# An antibody Fv against a DUF4176 domain protein

The starting design was an antibody Fv modelled against a DUF4176 domain-containing protein from Eubacteriales, where it sat on a patch of loops and neighbouring strands.

Target sequence: MKSLIPAGSIVLLKNAVKRLMVIGVLQQKHSETANGIPAVYDYIGVPYPEGYIGADSAFLFNHEDIKDIVFTGFEDEEREGFLEILSTVYDSARETAEKEADETKEADETK

Starting design: VH: QVQLVESGGGVVQPGGSLRLSCAASGFTFSRYHMHWVRQVPGKGLEWVAIIRVDPSDKYYADSVQGRFTISRDNSKKTLFLRMNSLRAEDTAVYYCAKAILGTLTIEYWGQGTLVTVSS VL: DIQMTQSPSTLSASVGDRVTITCRASQGVLFFVAWYQQKPGKAPKLLIYKASILQSGVPSRFSGSGSGTEFTLTITSLQPEDFATYYCQQSFFGNTFGQGTKVEIK

Predicted starting complex, target first:
Amino acid sequence: MKSLIPAGSIVLLKNAVKRLMVIGVLQQKHSETANGIPAVYDYIGVPYPEGYIGADSAFLFNHEDIKDIVFTGFEDEEREGFLEILSTVYDSARETAEKEADETKEADETK
Amino acid sequence: QVQLVESGGGVVQPGGSLRLSCAASGFTFSRYHMHWVRQVPGKGLEWVAIIRVDPSDKYYADSVQGRFTISRDNSKKTLFLRMNSLRAEDTAVYYCAKAILGTLTIEYWGQGTLVTVSS
Amino acid sequence: DIQMTQSPSTLSASVGDRVTITCRASQGVLFFVAWYQQKPGKAPKLLIYKASILQSGVPSRFSGSGSGTEFTLTITSLQPEDFATYYCQQSFFGNTFGQGTKVEIK
């Protein structure tokens, strides 16, 4: 798992002028799928300083999109444990989705 | 109440340089992000640059990156645009603009100053 | 490299009409869109910011909506002073203006 920055961090994305506050990590976007697997983004953020003001205020992005880390959020052992669990759940979900996609592909070919 | 007065426009040859100034009054200048926006006469608006309340925090449109420098003097309540390596396509009216407090959104515009780049 | 595309480029309307102008961003910009009105020989005037917030002193017949990539400016009862050019602008990825929509008398 890449070294993700913590929730509560404030970042500036490449080519952006608006800062974001990270409010979550390893977020699935269910409206975007590839081979039956929802797209996974490293982060979900909200505008800084406005914060969360509704579903339309959230922005999904990846670590590679970050230009500057303006402020690094709080880190501790609880956070590290959470990331370990989340990583395991994500890997299991990917394996399941890939198995289901392979089964669908085989069924279509048999028809 | 809020006033933004641009100056320093004029005719310059390609490859030349020019410095625009914008005198601000009617608000606490140092608390606001400031912009330059340009408009070719009869054409649409093109954003040029922003300088935030921290004067080192600047961003430029791709079309002017490396050639133009935005700066501010908070004690003199003045915004500047230094334009180097000018090209024909830089010919436009240049507006100084003030953002809404705490946002990047332009609220007030000056009257503009015309820059003409021609030989 | 974000683009803002306005539609239509020109709009013919009569006093009293409902006018709708749309703006599409090439990437999501959340709600960081503003709308400006410009009359010939004048500087632009802010109408709407953060997609839907009406600027002080702007008549209530103006409204804005949208988020992400699709944004709309609406004039519910067009007045003679509303014949002008309208611009959208995003302020999330740098700043980008749309190409403008000229509203003309029919």
């Amino acid at each position: 798992m890449k070294s993700l920055i913590p929730a509560g961090s404030i970042v500036l994305l490449k080519n952006a002028v608006k800062r974001l506050m990270v409010i979550g990590v390893l977020q699935q976007k269910h409206s975007e799928t590839a081979n039956g697997i929802p797209a996974v983004y490293d982060y979900i953020g909200v505008p800084y300083p406005e914060g969360y003001i509704g579903a339309d205020s959230a922005f999904l992005f990846n670590h590679e999109d970050i230009k500057d880390i303006v402020f690094t959020g709080f880190e501790d052992e609880e956070r590290e444990g959470f990331l370990e669990i989340l990583s395991t759940v994500y890997d299991s979900a990917r394996e399941t989705a890939e198995k289901e996609a392979d089964e669908t592909k085989e069924a279509d070919e048999t028809k | 109440q809020v006033q933004l007065v641009e100056s320093g426009g004029g005719v310059v040859q390609p490859g030349g340089s020019l410095r625009l100034s914008c005198a601000a009054s009617g608000f606490t200048f140092s608390r606001y992000h400031m912009h330059w926006v340009r408009q070719v006469p009869g054409k649409g608006l093109e954003w040029v640059a922003i300088i935030r309340v921290d004067p080192s925090d600047k961003y430029y449109a791709d079309s002017v990156q490396g050639r133009f420098t935005i700066s501010r003097d908070n004690s003199k309540k003045t915004l500047f645009l230094r334009m180097n390596s000018l090209r024909a396509e830089d010919t436009a009216v240049y507006y100084c603009a003030k953002a809404i407090l705490g946002t990047l959104t332009i609220e007030y515009w000056g009257q503009g100053t015309l820059v003409t780049v021609s030989s | 490299d974000i683009q803002m595309t306005q539609s239509p480029s020109t709009l013919s309307a009569s006093v009293g009409d409902r006018v709708t102008i749309t703006c599409r961003a090439s990437q999501g910009v959340l709600f960081f869109v503003a709308w400006y009105q410009q009359k010939p020989g004048k500087a632009p005037k802010l109408l709407i910011y953060k997609a839907s917030i009406l600027q002080s002193g702007v008549p209530s017949r103006f409204s804005g909506s949208g988020s992400g990539t699709e944004f709309t400016l609406t004039i519910t009862s067009l007045q003679p002073e509303d014949f002008a050019t309208y611009y959208c602008q995003q302020s999330f990825f740098g700043n980008t203006f749309g190409q403008g929509t000229k509203v003309e008398i029919k």

Residues are numbered sequentially along each chain, not by an antibody convention. All structures and effects described here came from computation, not from experiment.

The light chain supplied most of the interface. In CDR-L3, light Phe92 and Gly94 formed backbone hydrogen bonds with the target loop from Asn15 to Lys18. In CDR-L1, light Leu30, Phe31 and Phe32 gathered around target Pro47, while nearby light Lys50 and Ser67 paired with target Glu50 and Asp56, respectively. Heavy Arg52, Tyr59 and Leu104 converged on target Val17, and heavy Asp57 formed a salt bridge with target Arg19.

1. Changing light phenylalanine 32 to tyrosine was predicted to impair binding. The phenylalanine had rested against target Lys18, Pro47 and Glu50, whereas the variant could not be placed with confidence. The site may have had no room for a hydroxyl. The starting design was retained.

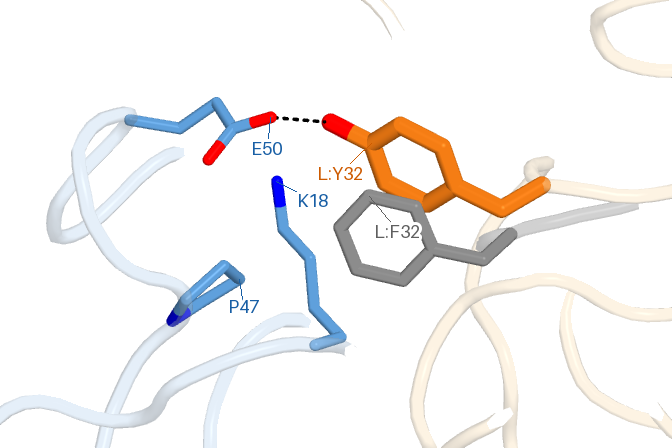
Light phenylalanine 32 to tyrosine, with the old side chain gray, the new one orange, and target Lys18, Pro47 and Glu50 blue. Only one of the repeated predictions is pictured each time, with dashes for its possible hydrogen bonds; some don't hold up in repeat predictions, and the text doesn't count them.

2. Heavy arginine 52 to lysine was predicted to improve binding, and this became the best design so far. Lysine kept the hydrogen bond to the backbone of target Val17 and still lay near the like charge of target Arg19. Heavy Leu104 gained contact with target Lys18, so the smaller charged group may have allowed a closer fit.

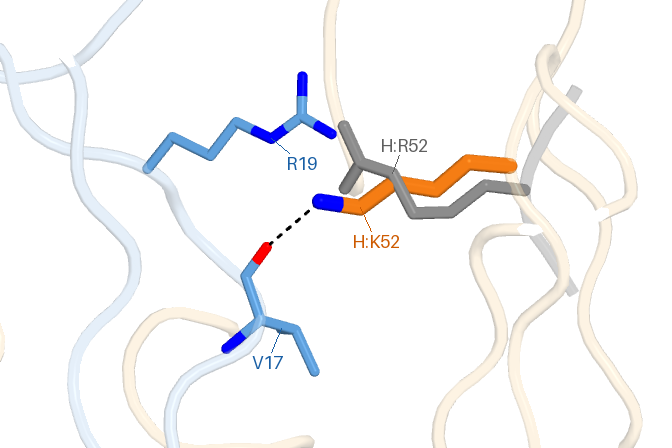
Heavy arginine 52 to lysine, beside target Val17 and Arg19.

3. Heavy leucine 104 to tryptophan was predicted to be damaging and was set aside. Leucine had lain against target Val17 and Lys18. No reliable pose emerged with tryptophan, whose rigid indole was perhaps too large for that space.

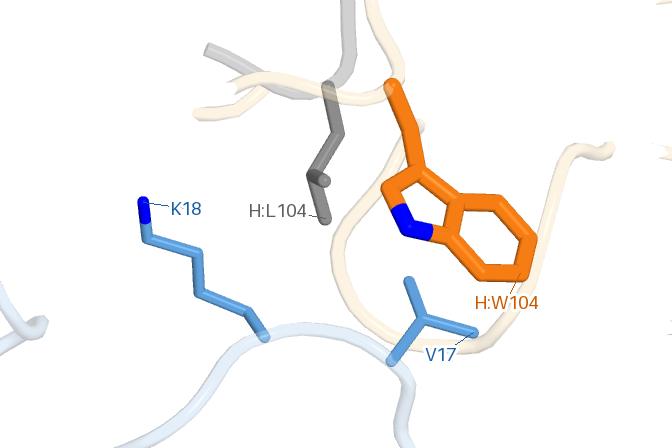
Heavy leucine 104 to tryptophan, with target Val17 and Lys18.

4. The edit of light serine 91 to isoleucine was predicted to be tolerated, but brought no gain and was not kept. Both side chains only grazed target Val17 and Lys18, so the added hydrocarbon apparently found little to cover.

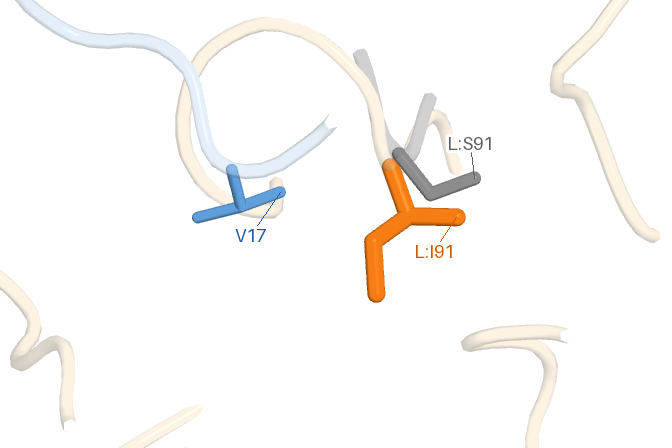
Light serine 91 to isoleucine, near target Val17.

5. With light phenylalanine 32 changed to aspartate, predicted binding was impaired, and the edit was dropped. The ring's packing on target Lys18, Pro47 and Glu50 gave way to an uncertain pose. Aspartate offers little nonpolar surface and might repel that glutamate. Together with the tyrosine trial, this suggested a preference for a plain aromatic ring.

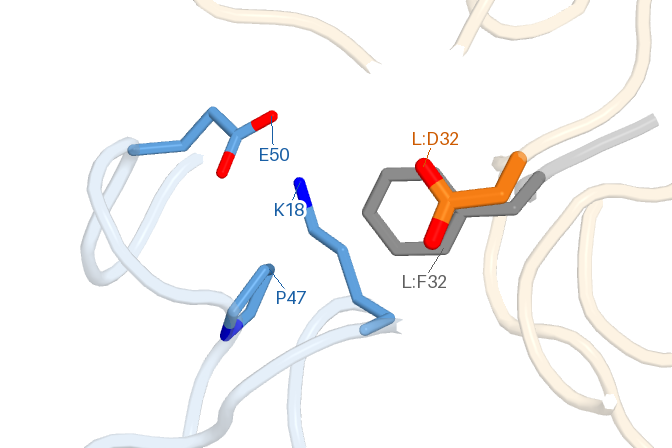
Light phenylalanine 32 to aspartate, with target Lys18, Pro47 and Glu50.

6. Heavy glycine 102 to asparagine was predicted to impair binding, so glycine stayed. It had only brushed target Pro49, and the variant had no dependable pose, leaving the result unexplained by contacts. CDR-H3 may need the backbone freedom of glycine here.

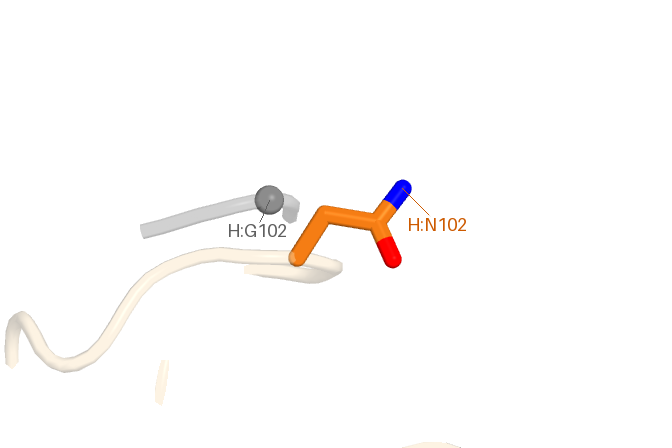
Heavy glycine 102 to asparagine, with no target residue close enough to be drawn.

7. Changing light phenylalanine 92 to tyrosine was predicted to be severely damaging and was rejected. Besides its backbone bonds to target Val17 and Lys18, the phenylalanine had nestled among target Lys18, Leu20 and Phe59. The variant could not be positioned reliably. A hydroxyl buried without a partner is costly, which may account for the loss.

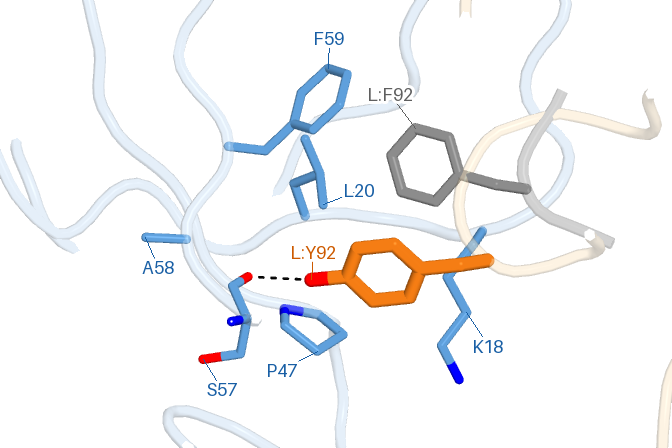
Light phenylalanine 92 to tyrosine, among target residues including Lys18, Leu20 and Phe59.

8. For light phenylalanine 31 to tryptophan, the prediction was impaired binding, and the edit went no further. The original ring had covered target Pro47, Ile53 and Ser57. The variant's placement was uncertain, possibly because a fused ring system was too broad for this surface.

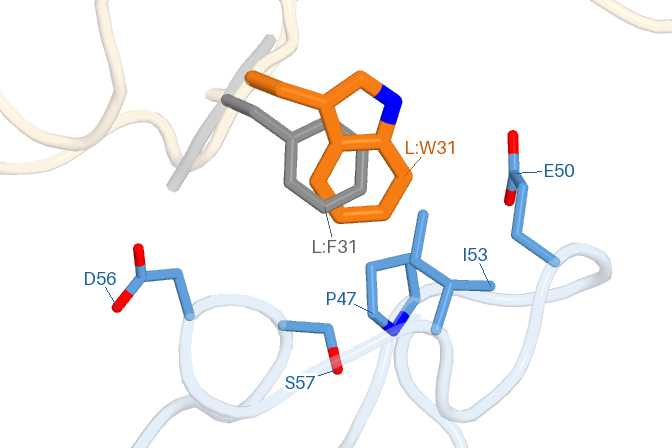
Light phenylalanine 31 to tryptophan, with target Pro47, Glu50, Ile53, Asp56 and Ser57.

9. Light glycine 94 to phenylalanine was predicted to be strongly advantageous and joined heavy Lys52 in the best design so far. The backbone hydrogen bond with target Asn15 survived, and the new ring lay across target Asn15, Ala16 and Val17. Light Phe93 also gained contact with that asparagine. The benefit probably came from adding packing where the backbone was already anchored.

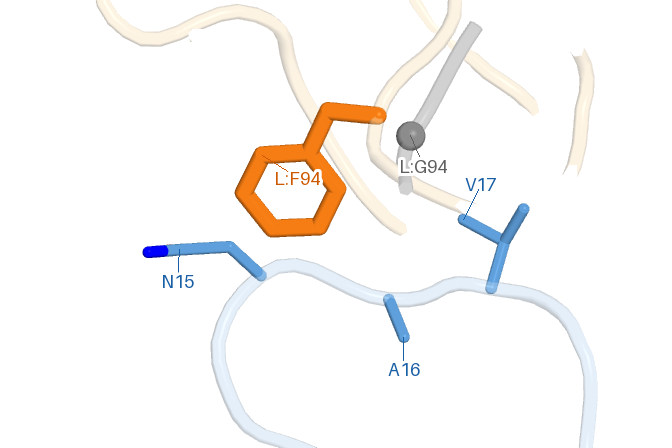
Light glycine 94 to phenylalanine, beside target Asn15, Ala16 and Val17.

10. Heavy leucine 104 to tryptophan, tried in this new background, was predicted to impair binding greatly and was discarded. Tryptophan touched target Val17 but no longer Lys18. Heavy Lys52 lost its hydrogen bond to target Val17, heavy Asp57 its salt bridge to target Arg19, and heavy Tyr59 its contact with target Leu12. The extra bulk seemed to dislodge CDR-H2.

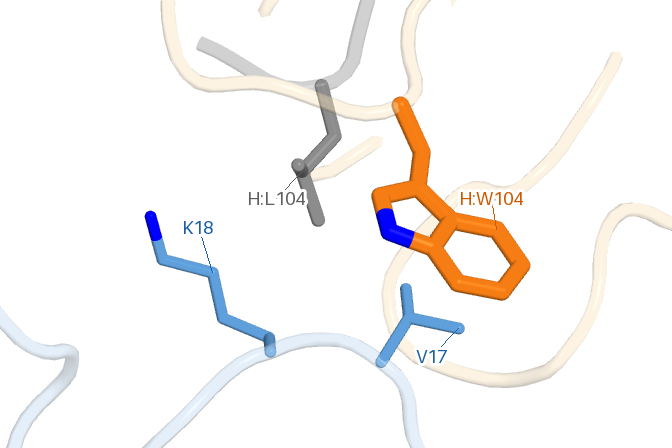
Heavy leucine 104 to tryptophan, shown against target Val17 and Lys18.

11. Light leucine 30 to alanine was predicted to be neutral and was not adopted. Alanine still reached target Phe59 but gave up target Pro47 and Ser57. Elsewhere, light Phe92 gained contact with target Ala16, and the salt bridge from light Lys50 to target Glu50 disappeared. The lost contacts were presumably minor or compensated.

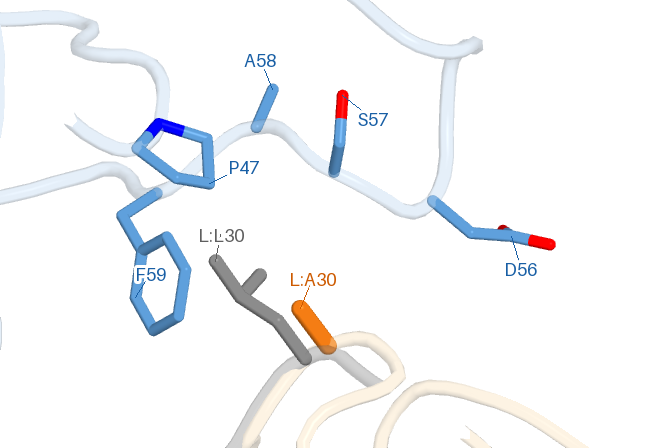
Light leucine 30 to alanine, with target residues including Pro47, Ser57 and Phe59.

12. Changing light phenylalanine 31 to tyrosine was predicted to improve binding, and the edit was carried into the best design so far. Tyrosine covered the same target Pro47, Ile53 and Ser57, while light Lys50 lost its salt bridge to target Glu50. These contacts did not explain the gain. A hydroxyl may have suited the partly polar surroundings without adding the breadth of tryptophan.

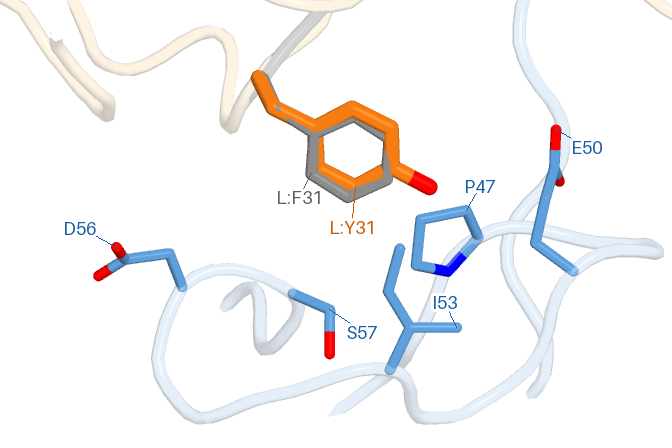
Light phenylalanine 31 to tyrosine, with target Pro47, Glu50, Ile53, Asp56 and Ser57.

13. Light asparagine 95 to glutamate left predicted binding essentially unchanged and was not retained. Either residue made only glancing contact with target Val17, and a new contact between light Phe93 and target Phe59 brought no evident benefit.

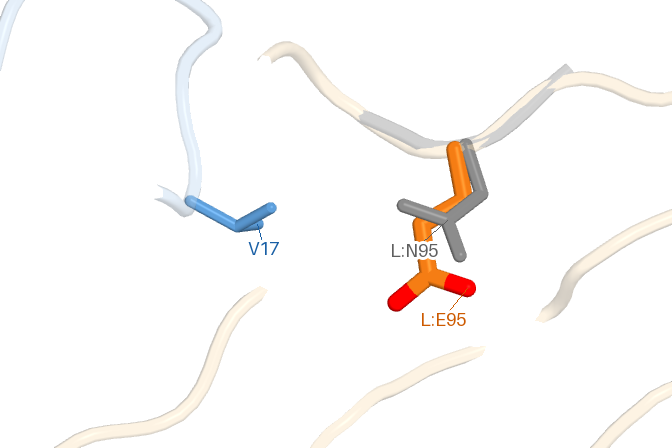
Light asparagine 95 to glutamate, near target Val17.

14. Heavy isoleucine 50 to tryptophan was predicted to be highly damaging, so isoleucine remained. Tryptophan pressed on target Val17, which isoleucine had scarcely reached, and light Lys50 regained its salt bridge. However, heavy Lys52 lost its bond to the target Val17 backbone and its proximity to target Arg19, and heavy Asp57 lost its salt bridge to that arginine. As in trial 10, bulk beside the valine appeared to cost more in polar contacts than it returned in packing.

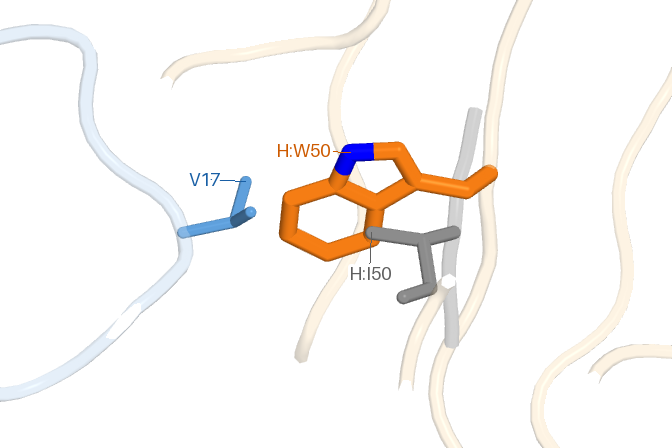
Heavy isoleucine 50 to tryptophan, beside target Val17.

15. The edit of heavy tyrosine 59 to isoleucine was predicted to be tolerated without advantage and was left out. Isoleucine held on to target Val17 but not Leu12. Heavy Trp47 came into contact with the valine as light Phe94 withdrew from it, which suggested a roughly even exchange.

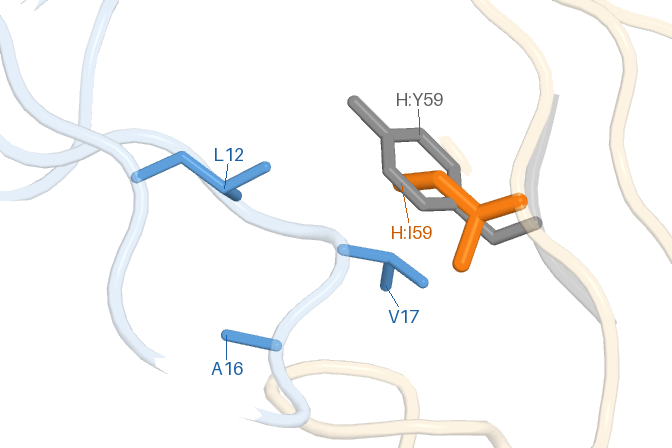
Heavy tyrosine 59 to isoleucine, with target Leu12, Ala16 and Val17.

16. Light phenylalanine 93 to isoleucine was predicted to impair binding severely and was not kept. Phenylalanine had rested on target Asn15 and Ala16. In a shifted pose, isoleucine instead formed backbone bonds with target Val17 and Lys18 and met target Leu20 and Phe59, much as light Phe92 had done, as though CDR-L3 had slipped by one residue. Heavy Trp47 and Ile50 gained contact with target Val17, and heavy Asp62 with target Lys14. These gains apparently did not offset the changed register, the broken salt bridge from heavy Asp57 to target Arg19, and the departure of light Leu30 from target Pro47.

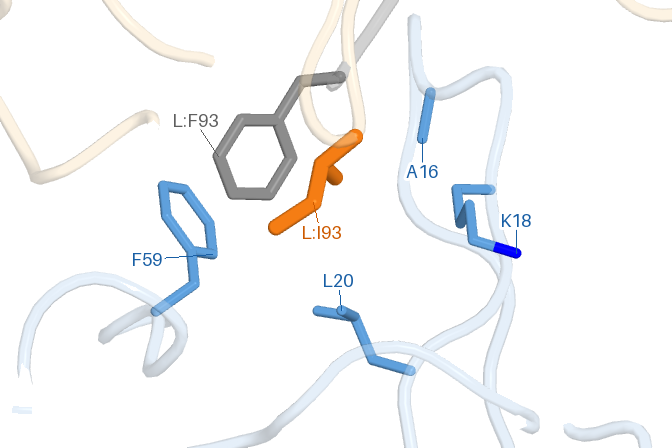
Light phenylalanine 93 to isoleucine, with the old binder laid onto the new pose beside target Ala16, Lys18, Leu20 and Phe59.

The best design overall combined heavy arginine 52 to lysine, light glycine 94 to phenylalanine and light phenylalanine 31 to tyrosine. It was predicted to bind far better than the starting design, although confidence in its modelled interface was moderate.

Final design: VH: QVQLVESGGGVVQPGGSLRLSCAASGFTFSRYHMHWVRQVPGKGLEWVAIIKVDPSDKYYADSVQGRFTISRDNSKKTLFLRMNSLRAEDTAVYYCAKAILGTLTIEYWGQGTLVTVSS VL: DIQMTQSPSTLSASVGDRVTITCRASQGVLYFVAWYQQKPGKAPKLLIYKASILQSGVPSRFSGSGSGTEFTLTITSLQPEDFATYYCQQSFFFNTFGQGTKVEIK

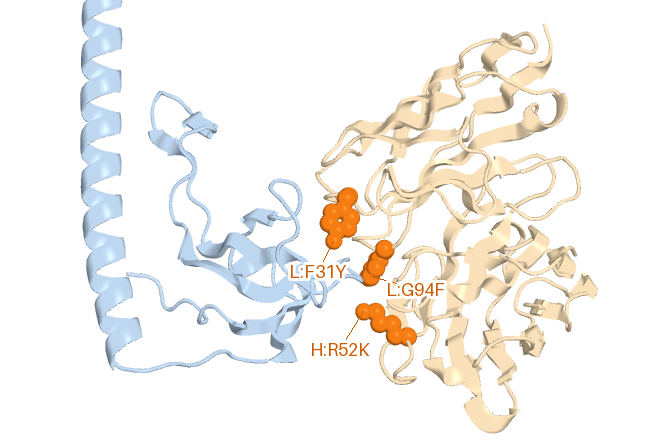
The whole final complex, with the target pale blue, the binder pale orange and the side chains that differ from the start as orange spheres.

The predictions favored a binder whose CDR-L3 pairs with the backbone of the target loop from Asn15 to Lys18 and covers the site with aromatic rings: light Phe92 against target Leu20 and Phe59, and light Phe93 and Phe94 over the loop itself. Around target Pro47, they favored phenylalanine at light 32 and tyrosine at light 31. On the heavy chain, they favored Lys52 bonded to the target Val17 backbone, Leu104 beside that valine, and glycine at 102. The salt bridge from heavy Asp57 to target Arg19 looked worth preserving, though no edit tested it alone, while the one from light Lys50 appeared dispensable. Light positions 30, 91 and 95 and heavy 59 accepted the substitutions tried. The predictions disfavored tryptophan at heavy 50, heavy 104 or light 31, tyrosine at light 32 or 92, aspartate at light 32, and isoleucine at light 93.